# A Nanobody Against a Puniceicoccales Transcriptional Repressor

The binder covered a patch of helix, strand and loop, mixing hydrophobic and acidic side chains, on a transcriptional repressor from Puniceicoccales (possibly one domain of it).

Target: MTQQREVIMSVIEASGRPLTREEIVKLGRQQIARLGSATVDRAIRDLVSNFQLIGVEFPGQPKRYEPPAEYAHPHFICRECEKVYDLPIKMQLPKIEPPVGFDISGGEVIYSGKCPDCR

Starting nanobody: DVQLVESGGGSVQAGGSLRLSCAASGRTSSINYMAWFRQAPGKEREFVVAIDLKSGSTSYADSVKGRFTISVDNAKDTVYLQMNSLKPEDTAVYYCAAFRRYFTSGSYIRYWGLGTQVTVSS

Here is the predicted structure of the unmutated complex.
Amino acid sequence: MTQQREVIMSVIEASGRPLTREEIVKLGRQQIARLGSATVDRAIRDLVSNFQLIGVEFPGQPKRYEPPAEYAHPHFICRECEKVYDLPIKMQLPKIEPPVGFDISGGEVIYSGKCPDCR
Amino acid sequence: DVQLVESGGGSVQAGGSLRLSCAASGRTSSINYMAWFRQAPGKEREFVVAIDLKSGSTSYADSVKGRFTISVDNAKDTVYLQMNSLKPEDTAVYYCAAFRRYFTSGSYIRYWGLGTQVTVSS
């Protein structure tokens, strides 16, 4: 349903960070009280197939969803609550000469610490 | 860094056809997906179609299924959108998009073209 997809995108956009399926259900129910988890799963699947959401995975973390990025940015993992945040800064990776035989196609920066809610 | 240049837009009567092209240049070897989006006046930009450049798998919005076809020329890093049986509601600026994998987490950077106008008159 178009309304349910709009709610899911609104929830993710308002959070400003990648959300788990469970977080999307919980926050979405604040707008649609009877929002079912199966309905959310189907809507996420549709949004991913239409490139409006991207599934992202971090080691030791449940799968999360975010919109495609306009620029590369670092991620932040809170050691207290384990939420993952997008840091709103442009990321620059160090330029290195690859060791012989390696072809480096990309990289990422992940910080950890205490988020504003846990400081 | 990826640059996208659309071409092939124009005016056509309802029931007609147009073929859009999108040429990608720059760091094109890491592009995983290419897509078309469109934006009608006063509306938000909406998904039209995407293609996985590796597998060739496609995904179409319901409103264009059976009328639009995406294809790719890997030798030129160019994707095409064949638009048949055009309707006035297809009138929009059509944007090419490319998705480049950037992180091991599976994240993508999305690049936009400047857009090409398609106008369908009744």

Numbering is sequential along each chain rather than by an antibody scheme. Every structure and binding outcome here was computed, not measured.

The nanobody's Tyr33, Phe47 and Ala50 lay against target Asn50 and Phe51. CDR3, where all the substitutions fell, supplied most other contacts.

## 1. F99S

Taken alone, the F99S mutant was predicted to bind far less tightly than the starting design. Binder Phe99 had packed against target Phe51 and Pro68, whereas with serine the model could not place the binder reliably. A small polar side chain probably could not fill this hydrophobic site.

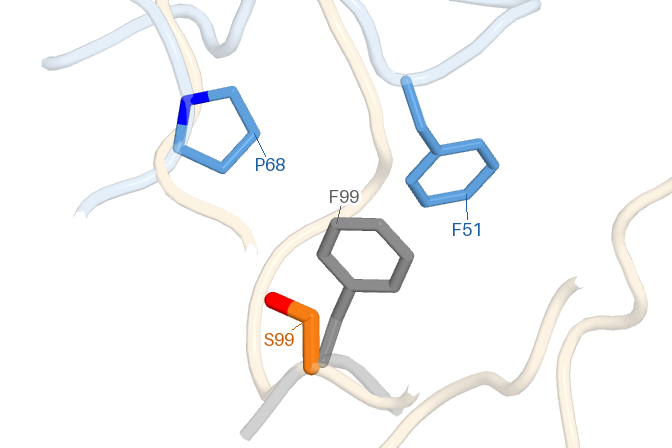
F99S, laid onto the earlier pose beside target Phe51 and Pro68, with the old side chain gray, the new one orange and target residues blue. Only one of the repeated predictions is pictured each time, with dashes for its possible hydrogen bonds; the text follows the consensus of the predictions, so the two can differ.

## 2. F103Q

Given F103Q, the model expected improved binding. Binder Phe103 had rested on target Gly107 and Glu108. Glutamine packed against target Met91 and Glu108 and hydrogen-bonded to His75 and the backbones of His73 and Val109. Its amide apparently satisfied polar groups that a phenyl ring could not. This mutant became the running best.

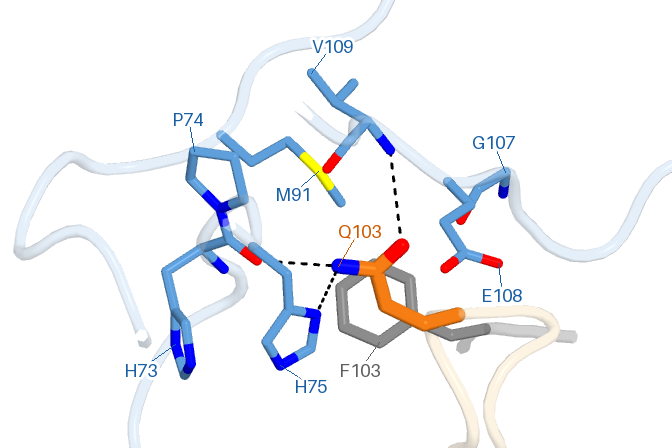
F103Q with target His73, His75, Met91, Glu108 and Val109.

## 3. R101Q

Against the target, the R101Q mutant performed better in prediction than the running best. Binder Arg101 had only grazed target Ser105, and glutamine made no lasting contact. However, binder Thr104 gained packing on target Gly106 and Gly107 and a backbone hydrogen bond with Gly107. The benefit may have come indirectly, through loop shape. R101Q was kept.

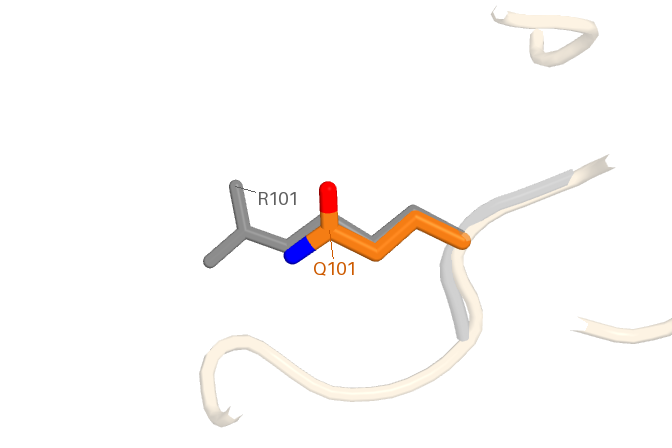
R101Q, with no target residue close enough to draw.

## 4. G106E

The way I see it, G106E was a large loss for predicted binding. Binder Gly106 had just brushed target Ile54, Gly55 and Val56. Glutamate packed on target Gly55 and formed a salt bridge with Lys63, but approached the like charge of Glu57. Binder Tyr102 also lost hold of target His73. The position may have had little room for a side chain, whatever its charge.

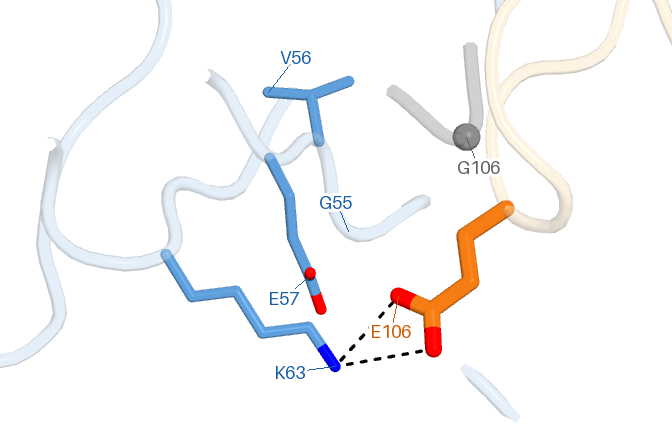
G106E with target Gly55, Val56, Glu57 and Lys63.

## 5. Y102H

Here is what Y102H did: it lowered predicted affinity. Binder Tyr102 had packed on target Ala72, His73 and Met91 and hydrogen-bonded to His73. Histidine made only a backbone hydrogen bond with target Gly107, and binder Gln103 changed some of its partners. The smaller ring probably covered this surface less well.

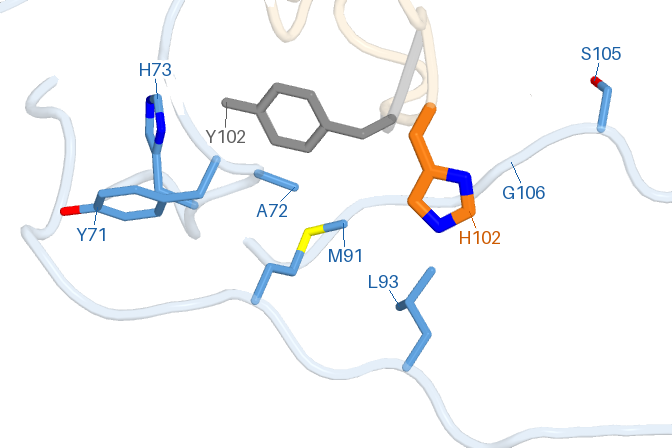
Y102H with target Ala72, His73 and Met91.

## 6. F99W

Taken alone, the F99W mutant was predicted to bind far less tightly than the running best. As with serine, no reliable pose emerged to replace the packing on target Phe51 and Pro68. With both a smaller and a larger residue disfavored, the site seemed to require a close fit in size and shape.

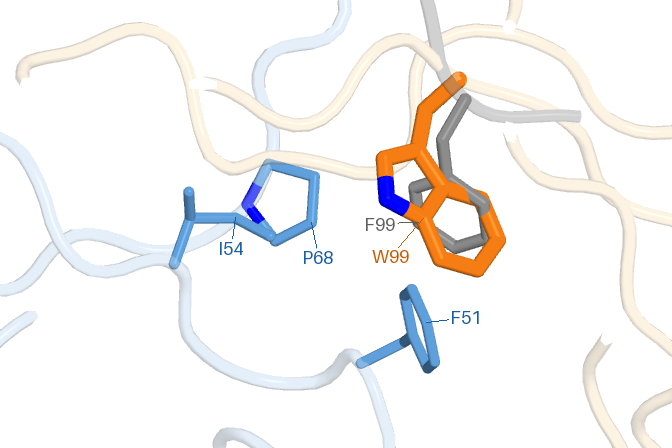
F99W, laid onto the earlier pose beside target Phe51, Ile54 and Pro68.

## 7. T104L

Given T104L, the model expected diminished binding. Binder Thr104 had lain against target Gly106 and Gly107 and hydrogen-bonded to Gly107 and Glu108. Leucine packed on Glu108 and kept the backbone bond to it, but lost the other interactions. A compact side chain with a hydroxyl probably suited this acidic spot better.

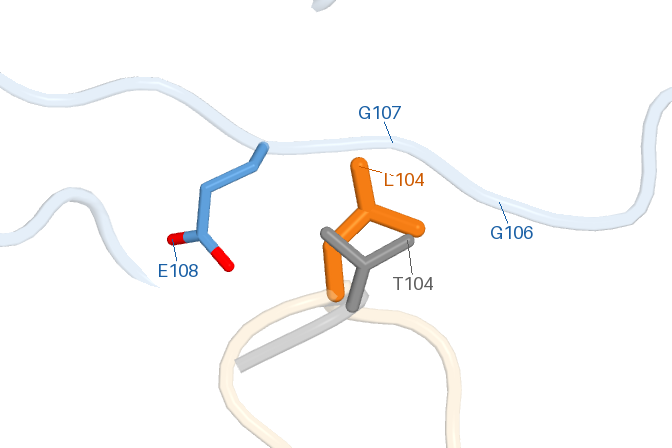
T104L with target Gly106, Gly107 and Glu108.

## 8. G106F

Against the target, the G106F mutant performed far worse in prediction than the running best. Where glycine had scarcely met the target, the ring packed on target Glu57, but binder Thr104 and Ser105 each lost a hydrogen bond to target Glu108. An uncharged residue was therefore costly too, suggesting crowding or a distorted loop.

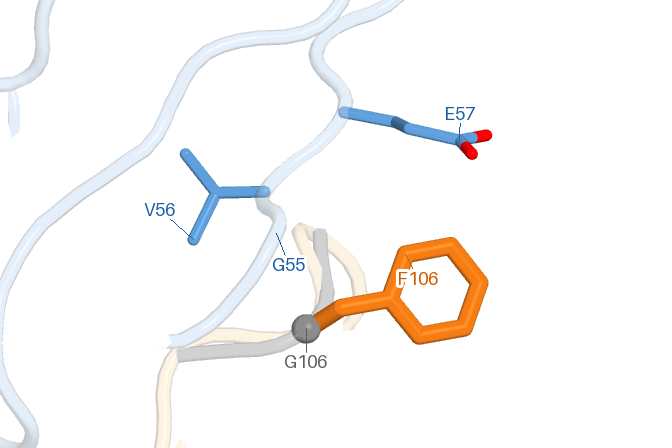
G106F with target Gly55, Val56 and Glu57.

## 9. Y108M

The way I see it, Y108M was a gain for predicted binding. Like binder Tyr108, methionine packed on target Ile54 and shared a backbone hydrogen bond with Ala69. Binder Phe47 lost its contact with target Phe51. The contacts did not explain the gain, though a flexible hydrophobic chain may have fitted Ile54 more comfortably. Y108M was carried forward.

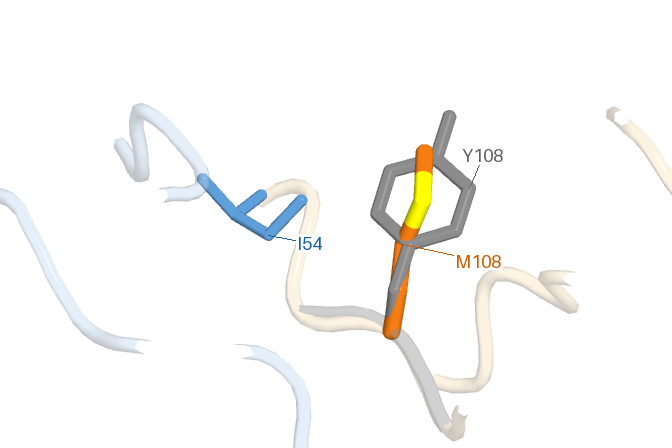
Y108M with target Ile54.

## 10. S105T

Here is what S105T did: it left predicted affinity about unchanged. Like binder Ser105, threonine shared a backbone hydrogen bond with target Glu57 and packed on Phe58. It added packing on target Glu57 and Glu108, but a backbone bond to Glu108 disappeared, as did one from binder Thr104. Gains and losses may have cancelled, and serine stayed.

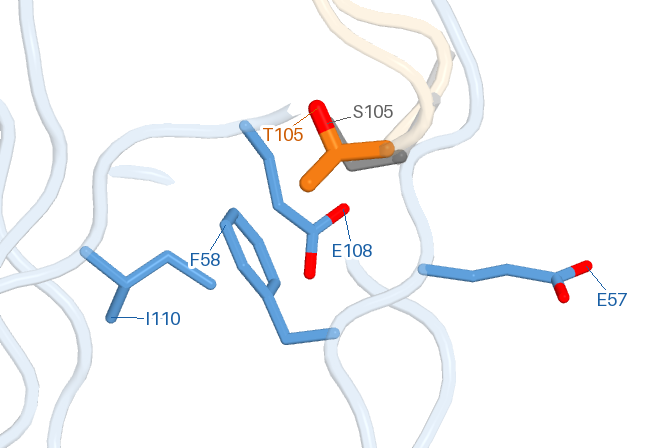
S105T with target Glu57, Phe58 and Glu108.

## 11. S105Y

Taken alone, the S105Y mutant was predicted to bind less tightly than the running best. Tyrosine kept serine's backbone bond with target Glu57, hydrogen-bonded to Glu108 and extended its packing as far as Pro59 and Ile110. Meanwhile, binder Gln103 lost target Met91 and Val109, and binder Thr104 lost target Gly106. The bulky ring seemingly won its contacts at its neighbors' expense.

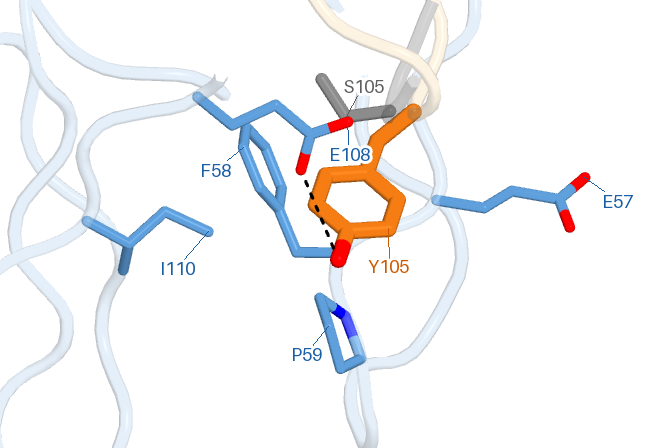
S105Y with target Glu57, Phe58, Pro59, Glu108 and Ile110.

## 12. R100V

Given R100V, the model expected improved binding. Neither arginine nor valine touched the target consistently. Binder Tyr102 traded its packing on target Ala72 and its bond to His73 for a backbone hydrogen bond with Gly107. Binder Gln103 gained packing on target Ala72 and a bond to Glu108, while losing its bond to Val109. Beta-branched valine may have favored a different loop conformation. R100V joined the running best.

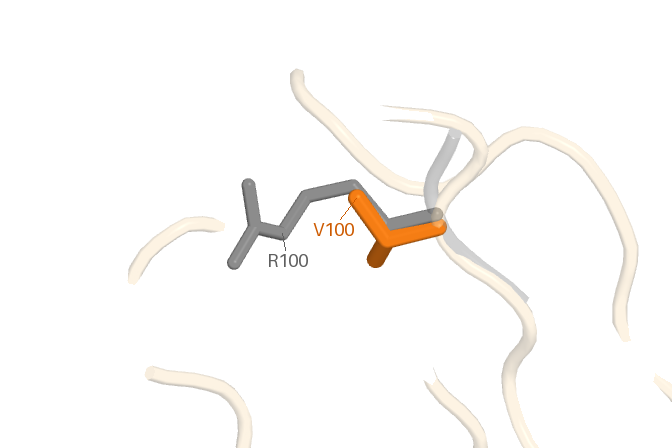
R100V, with no target residue near enough to show.

## 13. I109R

Against the target, the I109R mutant performed far worse in prediction than the running best. Binder Ile109 had packed across target Glu70, Tyr71 and Ala72. Arginine packed only on Tyr71 and hydrogen-bonded to the backbone of Glu70, forming no salt bridge. Binder Gln103 also lost its contact with target Ala72 and its bond to Glu108. This stretch apparently preferred compact hydrophobic cover, despite its nearby acid.

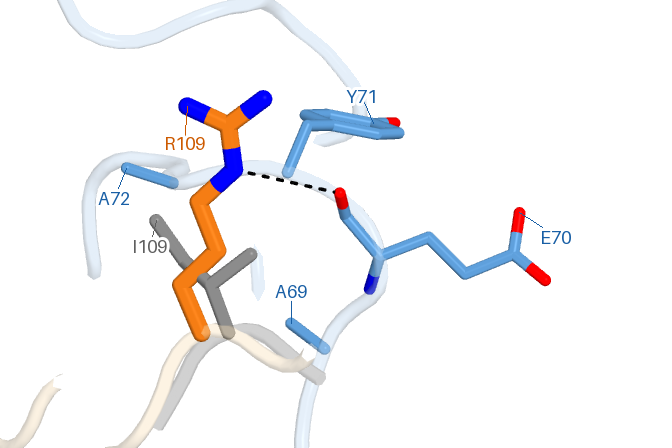
I109R with target Glu70, Tyr71 and Ala72.

## 14. R110K

The way I see it, R110K was a loss for predicted binding. Both binder Arg110 and its lysine replacement packed on target Pro68 and shared a backbone hydrogen bond with Ala69. Charge was also conserved, and the contacts left the loss unexplained.

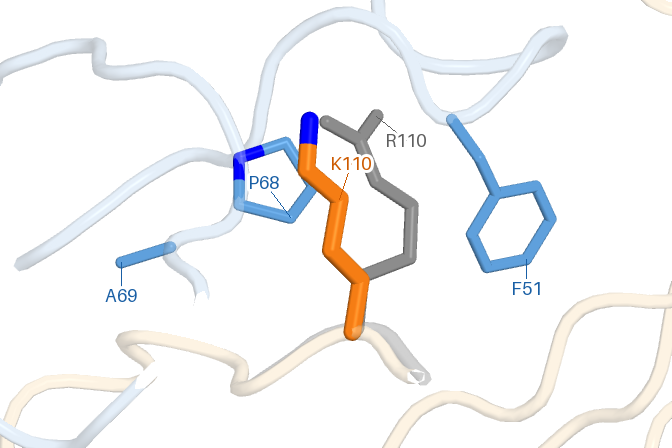
R110K with target Phe51, Pro68 and Ala69.

## 15. G106A

Here is what G106A did: it sharply lowered predicted affinity. Alanine, like glycine, only skimmed target Ile54, Gly55 and Val56. Yet binder Tyr102 lost its bond with target Gly107, and binder Gln103 lost its packing on Ala72 and its bond to Glu108. Since even a methyl group was costly, the loop may have needed a backbone conformation that only glycine readily adopts.

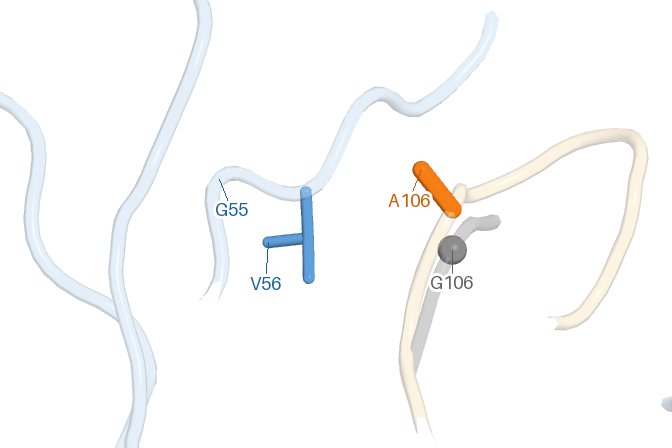
G106A with target Gly55 and Val56.

## The best design

The best design carried R100V+R101Q+F103Q+Y108M. It had a confidently modelled interface and was predicted to bind far better than the start.

Final nanobody: DVQLVESGGGSVQAGGSLRLSCAASGRTSSINYMAWFRQAPGKEREFVVAIDLKSGSTSYADSVKGRFTISVDNAKDTVYLQMNSLKPEDTAVYYCAAFVQYQTSGSMIRYWGLGTQVTVSS

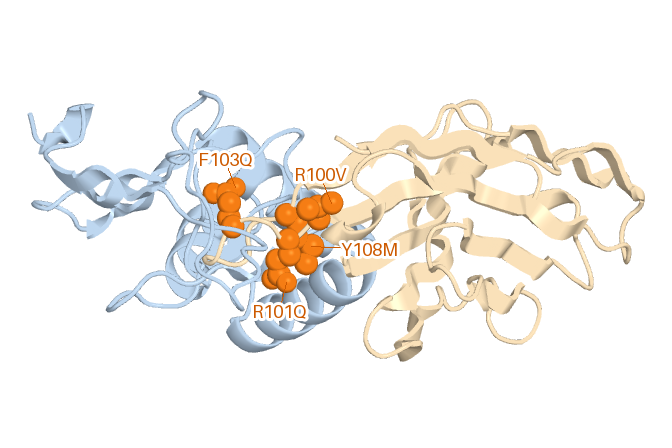
The final complex, with the target pale blue, the binder pale orange and the substituted side chains as orange spheres.

## What this target wants

The predictions favored hydrophobic cover on one part of the site: binder Phe99 on target Phe51 and Pro68, binder Met108 on target Ile54, and binder Ile109 across target Glu70 to Ala72. Near target His73, Gly107 and Glu108, they favored hydrogen bonding from binder Gln103 and Thr104. Binder position 105 suited a small residue, serine or threonine, paired with the backbone of target Glu57.

Elsewhere in the binder, the model preferred tyrosine to histidine at 102 and arginine to lysine at 110. Valine at 100 and glutamine at 101 were favored over arginine without directly holding the target.

The predictions argued most strongly against resizing binder Phe99, putting arginine at 109 or replacing binder Gly106. Bulky residues at 104 and 105 were also disfavored, and new contacts often came with losses elsewhere in the loop.